# Minibinder mutations against an NADH-dependent flavin reductase

The target is an NADH-dependent flavin reductase from Alphaproteobacteria.

Target sequence: MTVPATQGIGIADFKAAMRALPAQVAVISAQAGDLRIAMTATAVTSLSAEPAQLLICVHKMARPAAVIRDAGAFAVNLVSSAQMAVANQCALPALTPEQRFEQGTWTRSDSLGQPLLDGALVNFDCRLVSQAEHGTHYVFVGLIEAVRFAQGKPLLYHDASYREVGPRLDALHLEWDSATRGF

Starting binder sequence: DKYIAMLYAMGAPIAFFALFYDPDLAERLYEASNRMASTDDEDEKAELFQQMKDVFEEFRRRAAQ

Backbone model:
């Protein structure tokens, strides 16, 4: 379903506004047959807890869109701050699909056979359950069939720069069942 | 590859995120990028690299506004 074009804010205001929104850097990966592809992205969000779903936004001209549809699956890899080289590699234009995998190491998921970035904070192994077109992008909804975890700090993108998470600002870590209770 | 190294030096990985918000520049970049990844013709690669360079220069020009 497409929505008729309507006048929103101008591009300059839109860009300025979006620079204020921090995001976890992710790499979207997919494989259909012998063709695999990876693309760095920030347009990832949780969608539903029951069933467990997320969504991603992929530009219509970006190569992963066709591979995701052909595979019926995709992975979302939350990049750690130690993996900035992988994020850069998967964001470089003009690379062949295989050249994007030359940074990092990758393991195929057991369930859906999708490439997972080793060492990522979380790998979400997703089955494609729906897609919709909105303007310049597709929205792909994935049912999360498996997750894998690794230790690390998030790589963030904010105000046109890579960033790390700063110190905790709240005291909630001092509650409940921790050894710090009652001191 | 010298074209890849030059793109990296121009800040292409970081700028790539912001191109999400420049539809005309994004289209030009994807078109050139996809074609460059699929061609073996060195003259065509040089032309496509120039096209991508022009996109990044225009992006920087708009960002400085």

All structures and binding outcomes here are predicted by computation, and none has been measured.

## Step 1

Q: Judge the binder mutation F to D at position 56: does predicted binding drop?

A: Yes, it drops, so the starting design remains the current lead. F56, in the binder's fourth helix, rests against target P93, while the variant cannot be placed reliably. A charge in place of a hydrophobic ring may disturb the binder's own packing as well as the interface.

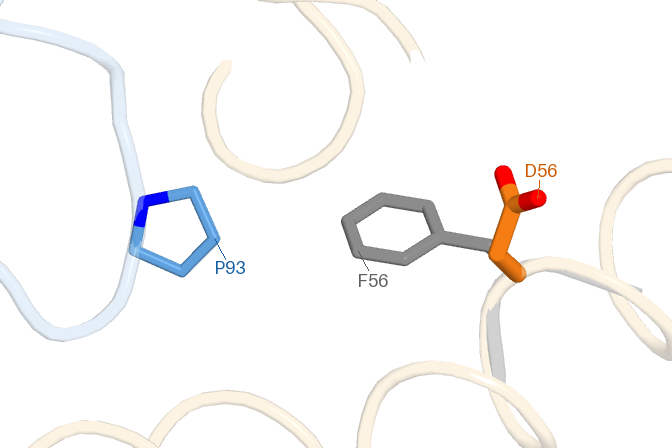
F to D at binder position 56, with the old side chain gray, the new one orange and target P93 blue. Throughout, dashed lines are the polar contacts of just the one model drawn; the description keeps to bonds found in a majority of the models.

## Step 2

Q: With I to L at position 4, is the binder predicted to bind more tightly than the current lead?

A: No, about as tightly, and I4 stays. This first-helix residue touches target L95. The leucine's contacts are uncertain, but its similar size and hydrophobicity may let it fill the same role.

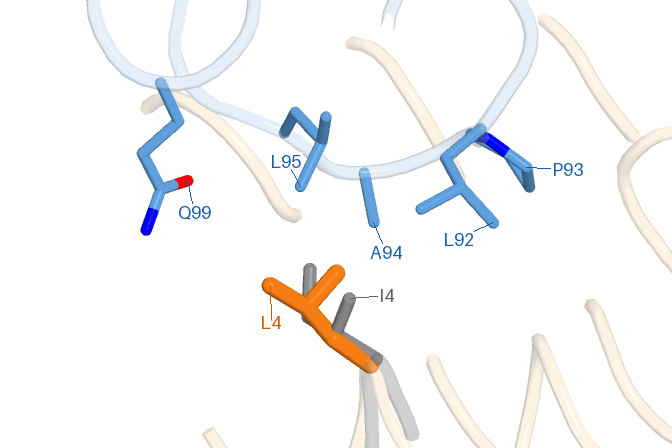
I to L at binder position 4, with target L92, P93, A94, L95 and Q99.

## Step 3

Q: If the binder carried S to T at position 33 and N to G at position 34, would it lose grip?

A: Yes, its predicted grip would loosen, so neither is kept. In the third helix, binder S33 touches target P93 and hydrogen-bonds to the backbone of A94. Binder N34 bonds to the backbone of target M61 and lies against R63. The variant has no dependable bound structure. Glycine removes the amide and branched threonine may fit poorly, but their effects cannot be separated.

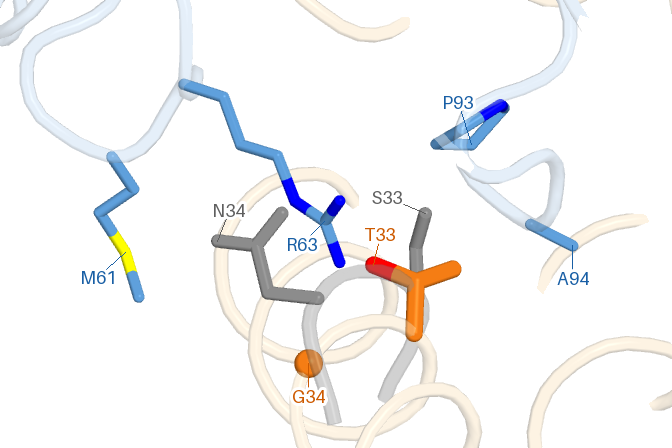
S to T at binder position 33 and N to G at position 34, with target M61, R63, P93 and A94.

## Step 4

Q: Assess Y to F at binder position 21: is it likely to gain or lose affinity?

A: Likely neither; predicted affinity holds, and Y21 stays. Both rings reach from the second helix to target F14, K15 and M18, which suggests that the hydroxyl adds little.

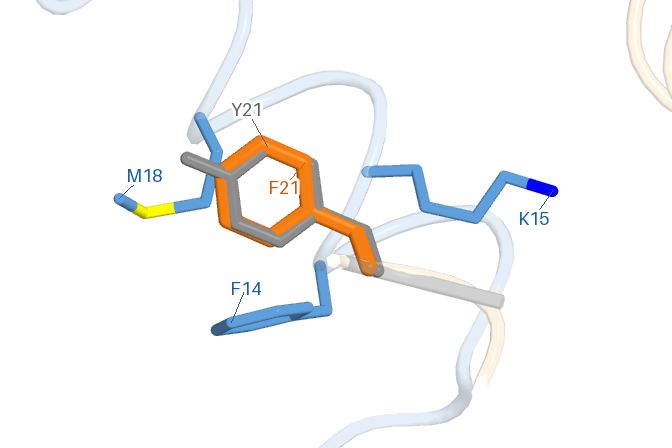
Y to F at binder position 21, with target F14, K15 and M18.

## Step 5

Q: Does A to E at binder position 18 leave the target bound more firmly than the current lead does?

A: Yes, more firmly in the prediction, and this becomes the current lead. Binder A18, in the second helix, only grazes target Y157. The longer glutamate reaches target R19 and forms a salt bridge, so the gain plausibly comes from pairing with that positive charge.

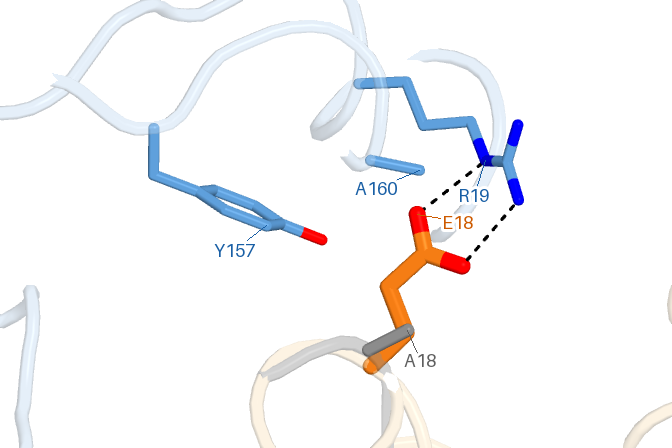
A to E at binder position 18, with target R19, Y157 and A160.

## Step 6

Q: Judge Y to Q at binder position 8: does predicted binding drop?

A: No, it holds steady, and the current lead keeps Y8. This first-helix tyrosine lies against target N88 and L92 and hydrogen-bonds to Q89. Glutamine retains only the contact with target L92, so the others appear dispensable.

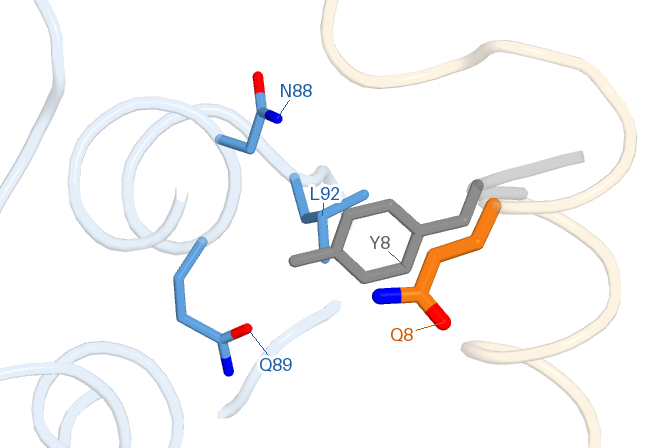
Y to Q at binder position 8, with target N88, Q89 and L92.

## Step 7

Q: With F to E at position 20, is the binder predicted to bind more tightly than the current lead?

A: Yes, more tightly, and E20 is carried forward with E18. Binder F20, in the second helix, sits against target H59 and H137. Glutamate instead hydrogen-bonds to H137, while binder F56 loses contact with target P93. These polar histidines may prefer a flexible hydrogen-bond partner, or simply a less bulky neighbor.

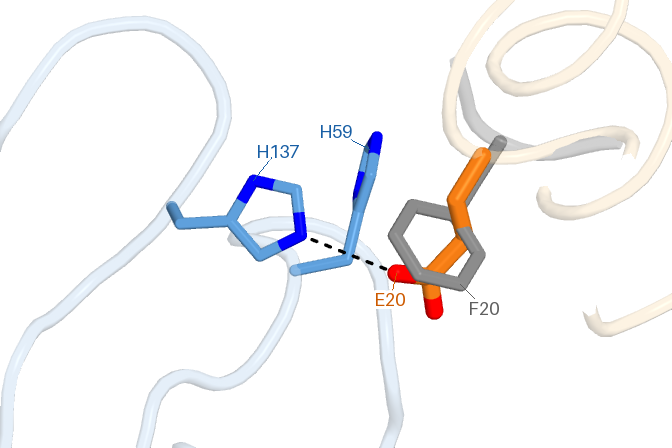
F to E at binder position 20, with target H59 and H137.

## Step 8

Q: If the binder carried S to V at position 33, would it lose grip?

A: Yes, its computed grip would loosen, so S33 stays. Valine still touches target P93 but has no hydroxyl for the backbone of A94. Binder Y8 also loses its bond to the backbone of target Q89, and binder F56 replaces A12 among the neighbors of target P93. The missing hydroxyl is a likely cause, though branching, shared with the threonine of step 3, may contribute.

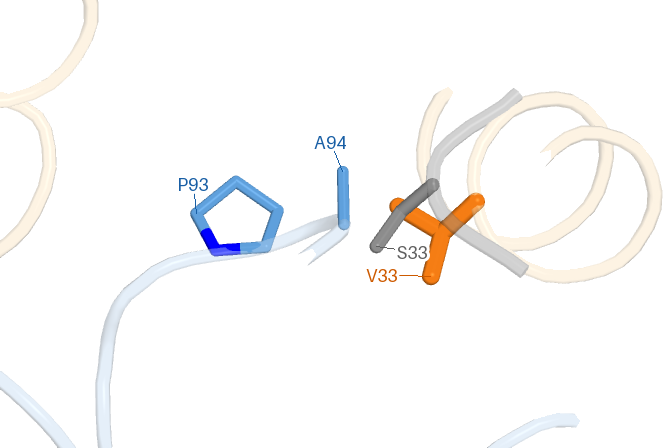
S to V at binder position 33, with target P93 and A94.

## Step 9

Q: Assess P to I at binder position 13 together with Y to M at position 30: is affinity likely to rise or fall?

A: It is predicted to fall sharply, and both are discarded. Binder P13, in the second helix, meets target N88 and L92, while binder Y30, in the third, covers target H59, M61 and A62. The variant's placement is uncertain. Losing either proline's rigidity or tyrosine's broad ring could be responsible.

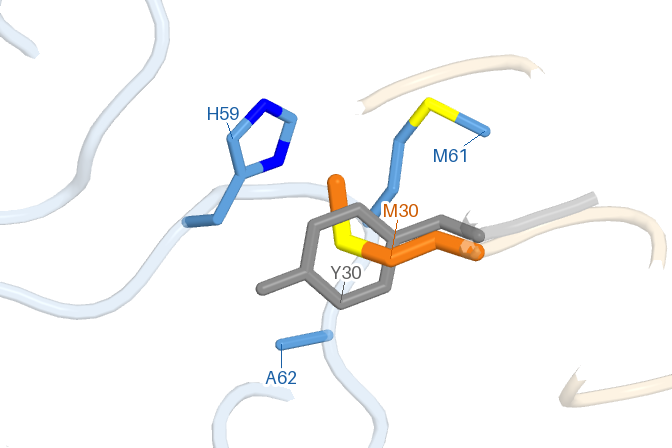
Y to M at binder position 30, with target H59, M61 and A62.

## Step 10

Q: Does D to E at binder position 22 leave the target bound more firmly than the current lead does?

A: No, about as firmly by prediction, so D22 stays. This loop residue lies against target K15 and forms a salt bridge with it. Glutamate loses the packing but keeps the bridge, suggesting that charge matters more than length.

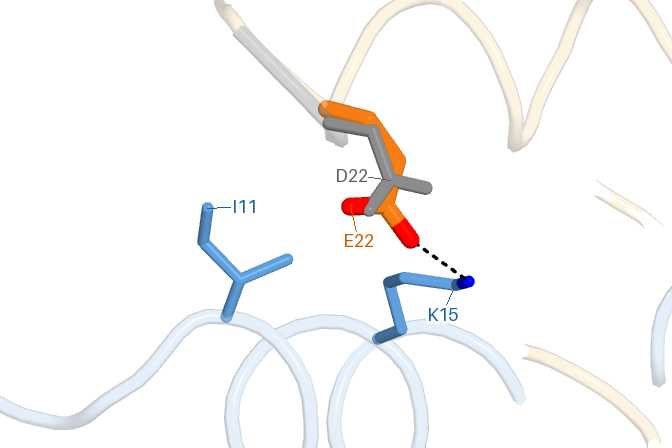
D to E at binder position 22, with target I11 and K15.

## Step 11

Q: Judge F to Y at binder position 16: does predicted binding drop?

A: No, it holds steady, and the mutation is not adopted. Binder F16, in the second helix, only brushes target A91, whereas tyrosine settles against it. Elsewhere, binder I14 gains contact with target S161, but binder I4 and L7 leave target L92. Such shifts may cancel out.

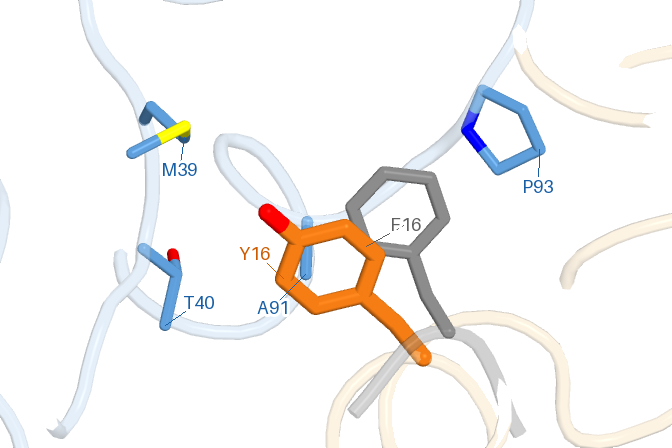
F to Y at binder position 16, with target M39, T40, A91 and P93.

## Step 12

Q: With Y to E at position 30, is the binder predicted to bind more tightly than the current lead?

A: No, less tightly, so Y30 stays. Its ring spreads across target H59, M61 and A62, whereas glutamate only skims M61, A62 and R63. This patch seems to need broad packing, which a negative charge near target R63 does not replace.

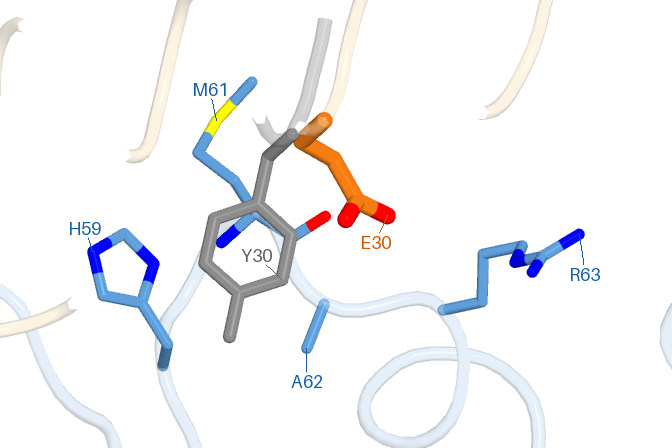
Y to E at binder position 30, with target H59, M61, A62 and R63.

## Step 13

Q: If the binder carried F to M at position 17 and N to I at position 34, would it lose grip?

A: Yes, its modelled grip would loosen, and neither is kept. Binder F17, in the second helix, contacts target T40, T42, Y157 and Y162, and methionine misses T42. At binder position 34, isoleucine still meets target R63 but cannot make asparagine's bond to the backbone of M61. Either loss could explain the decline.

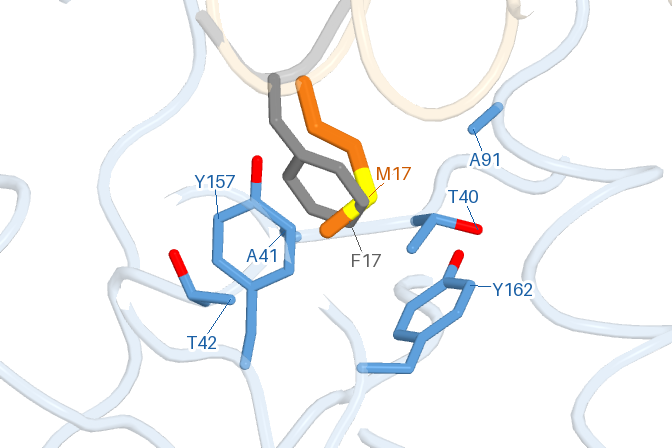
F to M at binder position 17, with target T40, A41, T42, A91, Y157 and Y162.

## Step 14

Q: Assess F to M at binder position 16 together with S to D at position 38: is affinity likely to rise or fall?

A: It is predicted to rise greatly, and both join the current lead. Binder F16 hardly reaches target A91, whereas flexible methionine lies against P93. Binder S38, in the third helix, has no lasting target contact, whereas aspartate forms a salt bridge with target R63. Among other shifts, binder I14 gains target A160 and S161, while binder E18 and E20 lose hydrogen bonds to target Y157 and H137, respectively. Hydrophobic fit and charge pairing may both help, but neither mutation is tested alone.

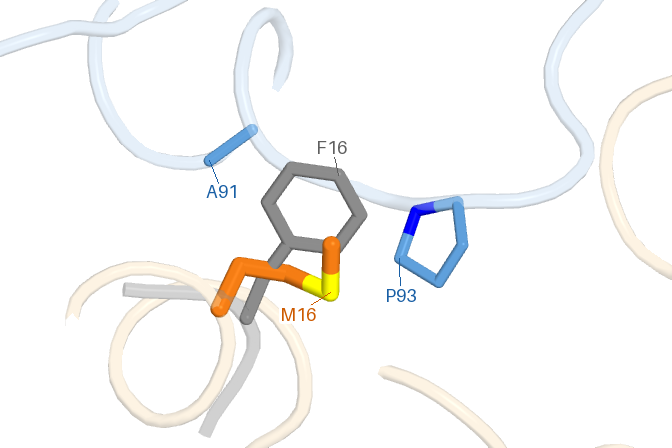
F to M at binder position 16, with target A91 and P93.

## Step 15

Q: Does E to L at binder position 20 leave the target bound more firmly than the current lead does?

A: No, predicted binding is about as firm, so E20 stays. By now it only grazes target H59 and H137, and leucine makes no consistent contact. Its charge appears unnecessary in this setting, so the gain in step 7 may partly reflect removal of the ring.

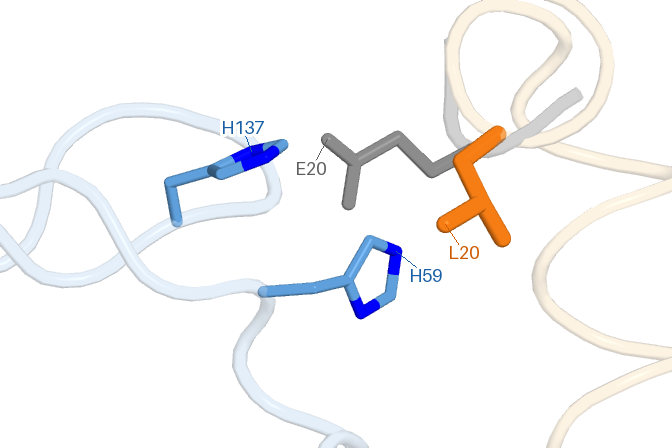
E to L at binder position 20, with target H59 and H137.

## The resulting design

The best design comes from step 14 and is predicted to bind far better than the start. It carries F to M at position 16, A to E at position 18, F to E at position 20 and S to D at position 38.

Final binder sequence: DKYIAMLYAMGAPIAMFELEYDPDLAERLYEASNRMADTDDEDEKAELFQQMKDVFEEFRRRAAQ

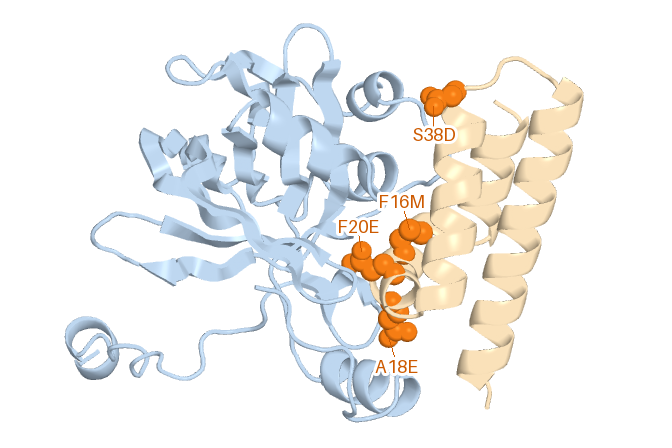
The whole final complex, with the target pale blue, the binder pale orange and side chains that differ from the start as orange spheres.

## What this target wants from a binder

The predictions favor hydrophobic packing supported by hydrogen bonds to the target's backbone. Single mutations support a broad ring at binder position 30 against target H59, M61 and A62, a serine at binder position 33 for the backbone of target A94, and a hydrophobic residue at binder position 56 near target P93. Binder P13, M16, F17 and N34 also appear useful, although their evidence comes from paired mutations.

Acidic residues are favored where they can reach the target's positive charges: binder E18 for target R19, binder D22 or E22 for target K15, and possibly binder D38 for target R63. Binder positions 4, 8 and 21 tolerate the substitutions tried.

The predictions argue against acids at binder positions 30 and 56, valine at 33 and phenylalanine at 20. They also suggest caution about removing the amide at 34, since both variants lacking it fare worse.